# Side-chain choices in a nanobody against cystathionine beta-synthase

The starting design is a 118-residue nanobody that sits mostly on loops of bacterial cystathionine beta-synthase (CBS), reaching across to a neighboring helix. The structures are computed, so every effect on binding is a prediction rather than a measurement.

Target: MSCCSEVMTPIEASSCCTPHDTVAHAAQAMRDSGCGCAPVVEDTEHLKLVGVVTERDVCCGGAADDRRASEVRVEKIMRPVSACCGASEPVEEARRKLHEQRATCLPVADKAGGCCGTVSVHGLEKW

Starting binder: DVQLVESGGGLVQPGGSLRLSCVASGFEFYFYAVGWVRQAPGKGLEWVSEIYIAGTTNYADSVKGRFAISRDNAKNTLYLQMNRLKPEDTAVYYCARGELRRGHIEYAGQGTQVTVSS

Folding the sequences together gives this model.
């Protein structure tokens, strides 16, 4: 049985953002990773997971008000993390969490709170 | 099965304190935000507090500065320290998992009664 770390899109510097980054950066991270969300980390050195930004957040938190994505900070639109997948948790748990949270994408974290990547509905379809 | 079991309620005078506990089972506690909602007699559910995975806390304005939420992930236990209690805090307190501030409750316990009265 596969675990989340084996099926996730691994975190890279280009696939996450910090609260101080612009929404434009977060949108680029989502585009580059192919996931519908970007993890928000406290800093890119330790990768402590502190939030998440979704495509809907970008749309509703900025674009709907005709604000330039380069002029809005991630912290203004990000959500706190209500659930994440554990890196060692089975893929079936990730499917259940995506359903329960009504989400298309969730962060993956280790027990130290470090962000490891993301899992998405589309990424899990082949598993 | 997901279970959330509250304890620690009781009768206390105004200005007093109580500490509520909630033991969770049936899910990986560490990877979920959890919190407290309450229901006063004859009223609907009111969100009280939530603690997120990264340890960030949030409180309803009515309890901010008086209540403190915390969690012990090793014991699968959520706590609510309630200080300077007022008669308005009288309610059944439920431990819950979900997006509680937004009114979305996935699971909740049976509740524990808190009564603040002279």
């Amino acid at each position: 049985m596969s675990c989340c770390s084996e099926v996730m899109t691994p975190i890279e510097a280009s696939s996450c953002c910090t609260p101080h980054d612009t929404v434009a950066h977060a949108a680029q991270a989502m585009r580059d990773s192919g996931c519908g969300c970007a993890p928000v980390v406290e800093d890119t050195e330790h990768l402590k997971l502190v939030g998440v930004v979704t495509e809907r957040d970008v749309c509703c938190g900025g674009a709907a008000d005709d604000r330039r994505a380069s002029e809005v900070r991630v912290e203004k639109i990000m959500r706190p993390v209500s659930a994440c997948c554990g890196a060692s948790e089975p893929v079936e748990e990730a499917r259940r969490k995506l359903h329960e949270q009504r989400a298309t994408c969730l962060p993956v974290a280790d027990k130290a709170g470090g962000c490891c990547g993301t899992v998405s509905v589309h990424g899990l379809e082949k598993w | 099965d997901v279970q959330l079991v509250e304890s620690g309620g009781g009768l206390v005078q105004p200005g007093g304190s109580l500490r509520l506990s909630c033991v969770a089972s049936g899910f990986e506690f560490y990877f979920y935000a959890v919190g407290w909602v309450r229901q006063a007699p004859g009223k609907g559910l009111e969100w009280v507090s939530e603690i997120y995975i990264a340890g960030t806390t949030n409180y309803a304005d009515s309890v901010k500065g008086r209540f403190a939420i915390s969690r012990d992930n090793a014991k699968n236990t959520l706590y609510l320290q309630m200080n300077r209690l007022k008669p308005e805090d009288t309610a059944v307190y439920y431990c819950a998992r979900g997006e509680l501030r937004r009114g979305h409750i996935e699971y909740a316990g049976q509740g524990t009664q808190v009564t603040v009265s002279s």

Numbering is sequential along each chain, with no antibody scheme. Binder F31 and A33 form backbone-to-backbone hydrogen bonds with target C84 and S82. Binder residues 52 to 54 lie around target P80, V81 and V50, while binder R97 makes a salt bridge with target E100. Each trial changes the best binder so far, called the reference.

## The V81 patch and the E89 edge

Trial 1 is I53->V, where isoleucine rests against target V81, A83 and C84. The resulting design is predicted to bind more tightly and becomes the reference. Valine gives up C84 but gains a backbone hydrogen bond with target V81, which binder Y52 now touches too. Losing one carbon probably lets the backbones approach.

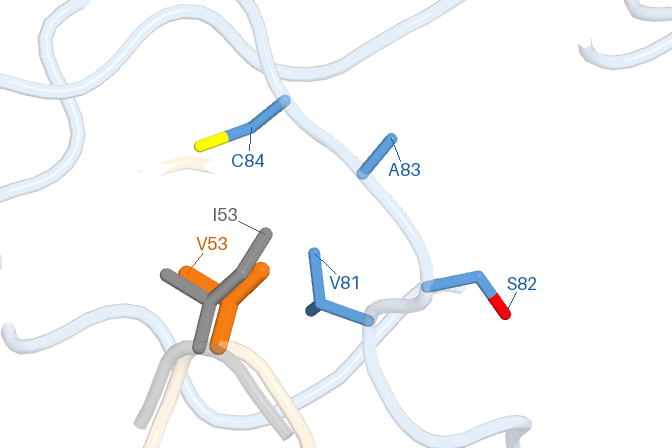
I53->V beside target V81, A83 and C84, with the old side chain gray, the new one orange and target residues blue. Dashes in these pictures mark polar contacts in a single prediction; the description keeps to bonds found in a majority of the models.

Trial 2, E28->T, replaces a glutamate that only grazes target E89 and K111. Predicted binding strength is far lower than for the reference, and no reliable pose emerges. Removing an acid near another acid sounds helpful, so the contacts do not explain this.

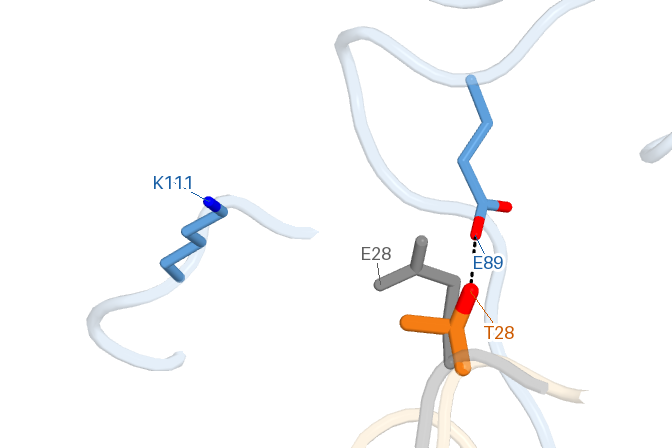
E28->T near target E89 and K111.

## Along the P80 and K111 loops

Trial 3 is Y30->S + Y52->L. Binder Y30 leans on target K111 and hydrogen-bonds to its backbone, while Y52 covers target P80 and V81. Incorporating both swaps is expected to reduce affinity sharply. The binder has no convincing placement, perhaps from losing two broad rings, though neither swap can be blamed alone.

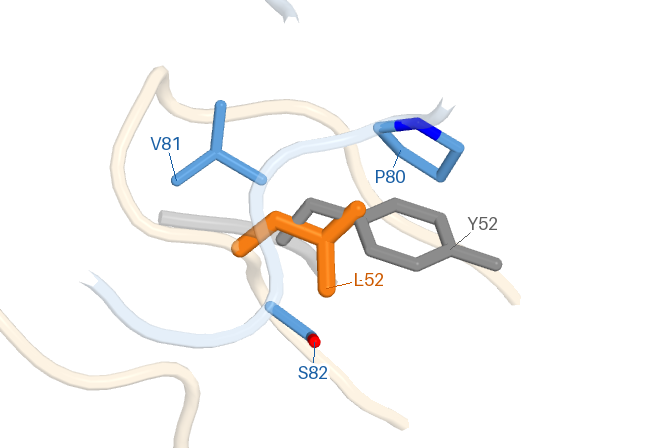
Y52->L beside target P80, V81 and S82.

Trial 4, A33->M, lengthens an alanine that touches target S82 and pairs with its backbone. The prediction is that this weakens binding. Methionine keeps both interactions and adds none, so its flexible chain may be a cost without a return.

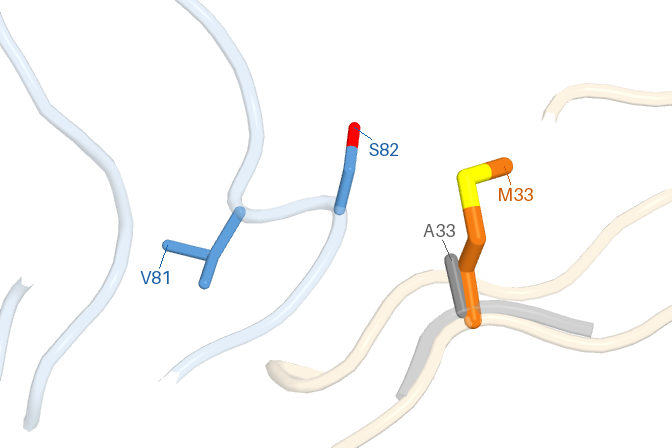
A33->M beside target V81 and S82.

Trial 5 evaluates Y30->Q, removing the ring and its hydrogen bond at target K111. The result is a tighter predicted binder and the new reference. Glutamine only brushes K111, but binder A54 regains contact with target V50. A small shift in seating could explain the gain better than anything glutamine touches.

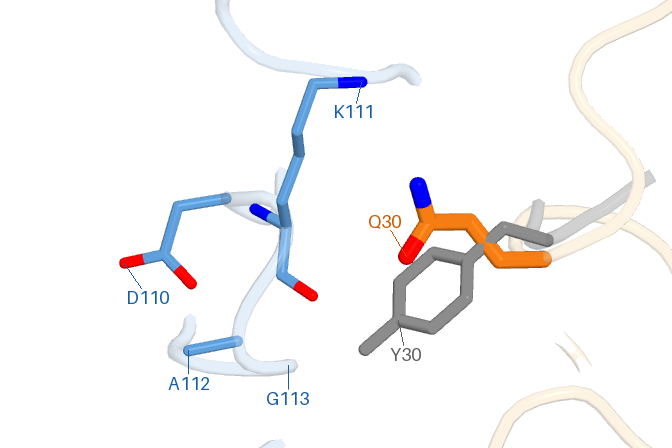
Y30->Q near target D110, K111 and G113.

Trial 6 is V53->Y, at the valine that lies against target V81 and bonds to its backbone. Modeled binding strength falls far below the reference, with no dependable pose. Tyrosine is probably too bulky where the backbones run so close.

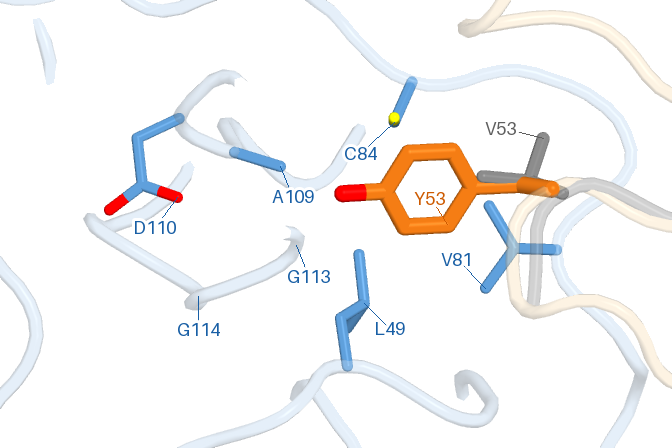
V53->Y among target L49, V81, C84 and A109.

## The central patch and its flanks

Trial 7 is Y52->I + E106->Q. The tyrosine covers target P80 and V81, and the glutamate hydrogen-bonds to target Q101, near the like charge of E100. The pair is predicted to cut affinity greatly. Q106 keeps its hydrogen bond, but I52 moves onto target V50. Binder V53 loses its backbone bond and touches target C84, A54 trades target V50 for K48, and Y32 gains a hydrogen bond to target E100. The loop carrying position 52 seems to slip, although the two effects are not separated here.

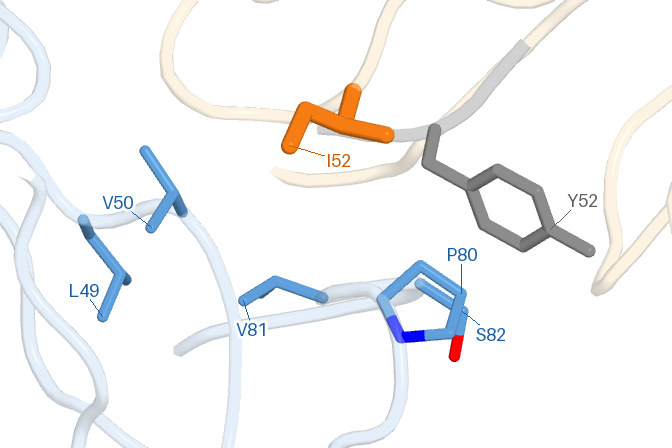
Y52->I near target V50, P80 and V81.

Trial 8, A33->W, returns to the alanine paired with target S82. The expectation is much weaker binding. No trustworthy pose appears. Together with methionine, this suggests that a small side chain best suits this backbone pairing.

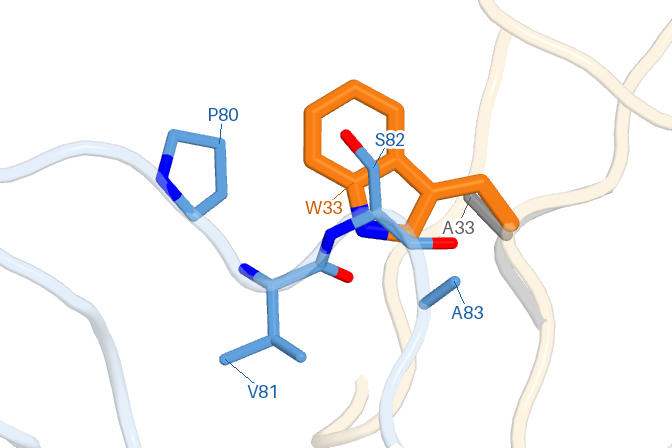
A33->W laid onto the earlier design's pose, beside target V81, S82 and A83.

Trial 9 evaluates A54->L, where alanine touches target V50. The result is a far looser predicted binder, without a well-defined placement. Leucine suits valine chemically, so the likely problem is space.

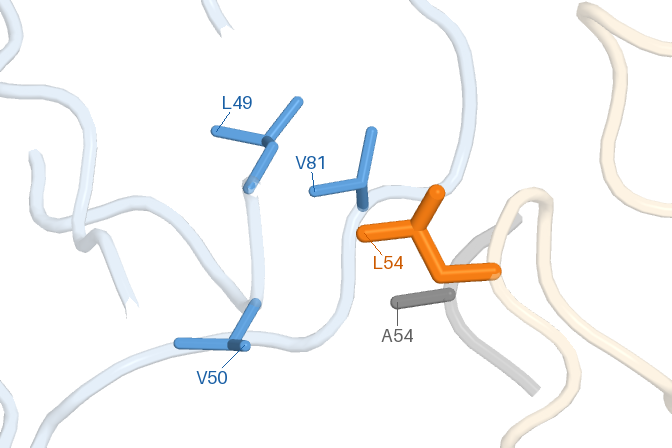
A54->L near target L49, V50 and V81.

Trial 10 is F31->M. Phenylalanine lies across target C84, G86 and D110 and pairs with the C84 backbone. Computed binding strength is lower than for the reference. Methionine keeps the backbone bond and the C84 and G86 contacts but loses D110, probably because a thin chain covers less surface than a flat ring.

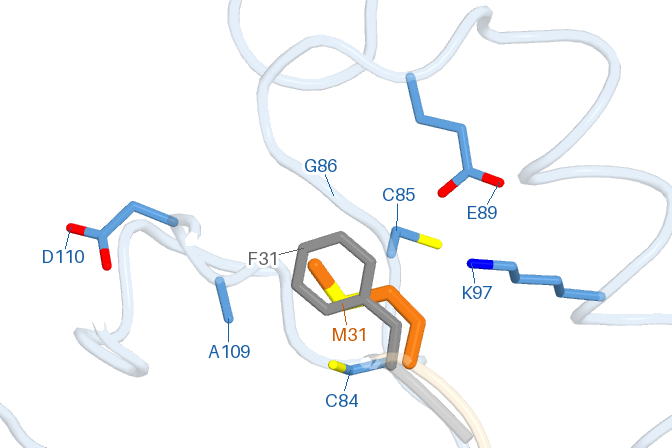
F31->M among target C84, G86 and D110.

## Around V50 and V81

Trial 11, Y52->V, changes only the ring over target P80 and V81. Incorporating it is expected to lower affinity steeply. Valine reaches P80 but not V81. All three variants with an aliphatic residue here fare badly, suggesting that tyrosine's breadth matters, though only this one isolates the position.

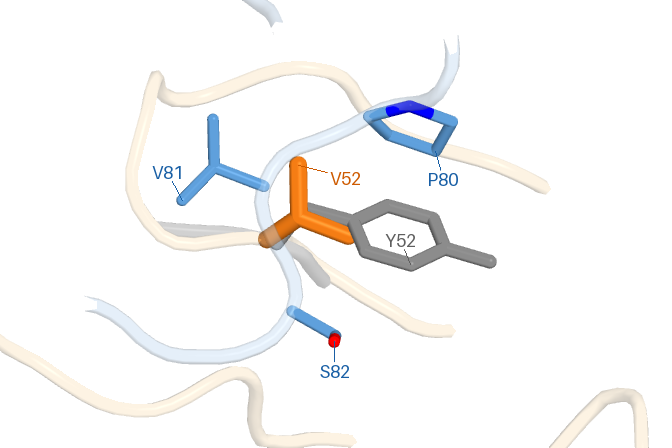
Y52->V beside target P80, V81 and S82.

Trial 12, A54->Y, puts a ring where a methyl group meets target V50. The prediction is that this greatly weakens binding. As with leucine, the binder finds no credible pose, which again points to limited room.

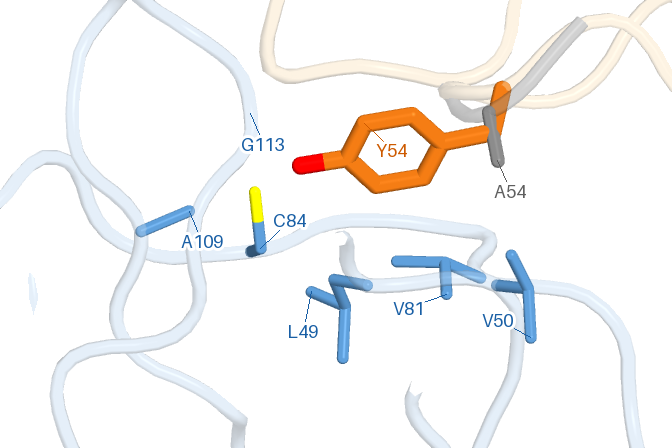
A54->Y near target L49, V50 and V81.

Trial 13 evaluates V53->F, at the valine paired with target V81. The modeled binder is far looser than the reference. Yet phenylalanine keeps both interactions with V81 and also reaches target L49, C84, A109 and G113. The contacts alone do not explain the loss, but fitting a ring here may strain the interface, in line with the tyrosine result.

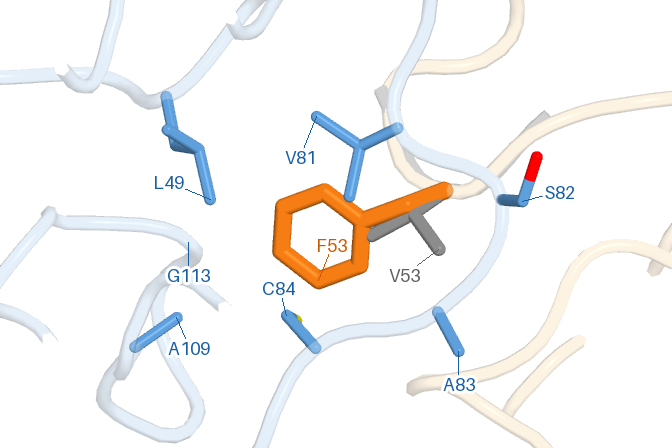
V53->F among target L49, V81, C84, A109 and G113.

## The charged rim at E89, E100 and K111

Trial 14 is E28->T + E106->Q. Binder E28 now rests on target E89, while E106 bonds to target Q101 beside E100. Predicted binding strength is higher, and this becomes the reference. T28 stays against E89 and hydrogen-bonds to it, while Q106 only skims E100 and Q101. Binder Q30 gains a hydrogen bond to the target K111 backbone, Y32 gains one to target E100, and A54 leaves target V50.

Relief of repulsion between acids is a plausible reason. However, E28->T fares badly alone in trial 2, before Q30 is present, as does E106->Q alongside Y52->I. The credit belongs to the pair in this background.

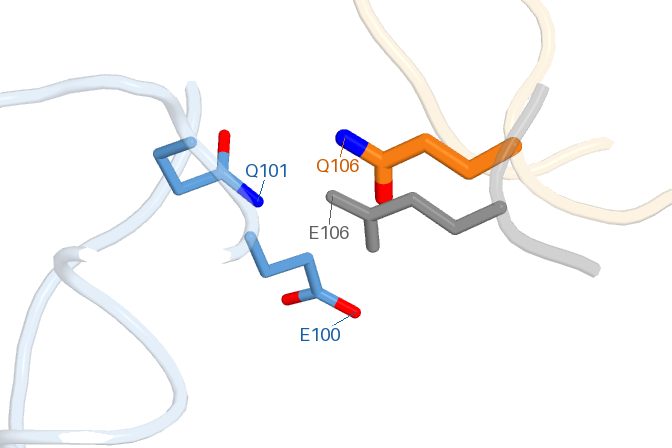
E106->Q beside target E100 and Q101.

Trial 15, Q30->K, replaces the glutamine bonded to the target K111 backbone. Incorporating it is predicted to reduce affinity heavily. Lysine keeps that bond, but binder T28 no longer nestles against target E89, and F31 loses target A109 and D110. A positive charge beside K111 may push this binder loop out of place.

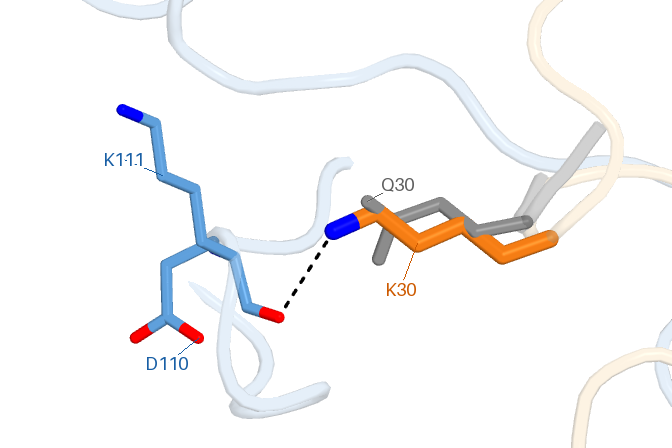
Q30->K beside target D110 and K111.

## The whole interface

The best design comes from trial 14 and carries E28->T + Y30->Q + I53->V + E106->Q. It is predicted to bind far better than the start, with moderate confidence in the modeled interface.

Final binder: DVQLVESGGGLVQPGGSLRLSCVASGFTFQFYAVGWVRQAPGKGLEWVSEIYVAGTTNYADSVKGRFAISRDNAKNTLYLQMNRLKPEDTAVYYCARGELRRGHIQYAGQGTQVTVSS

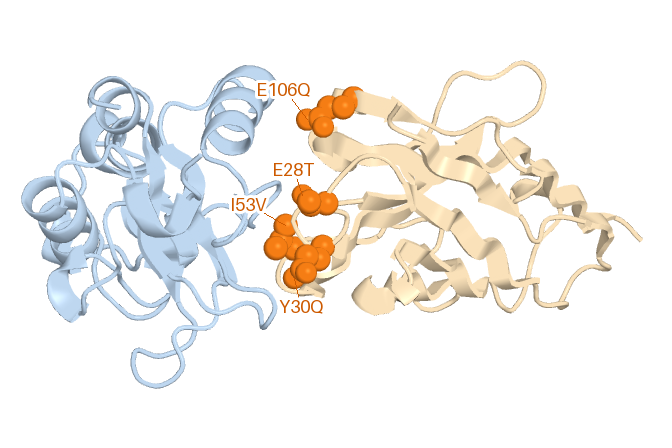
The final complex, with the target pale blue, the binder pale orange and side chains that differ from the start as orange spheres.

The predictions favor a binder whose backbone at positions 31, 33 and 53 pairs with target C84, S82 and V81. They prefer compact side chains at A33, V53 and A54, with rings at F31 and Y52 to cover the target's loops. Binder Y32 and R97 engage the helix around target E100, although neither is varied.

At the rim, they favor neutral polar residues, with T28, Q30 and Q106 taken together. The things to avoid are extra bulk at 33, 53 or 54, aliphatic replacements for the rings at 31 and 52, and lysine at 30.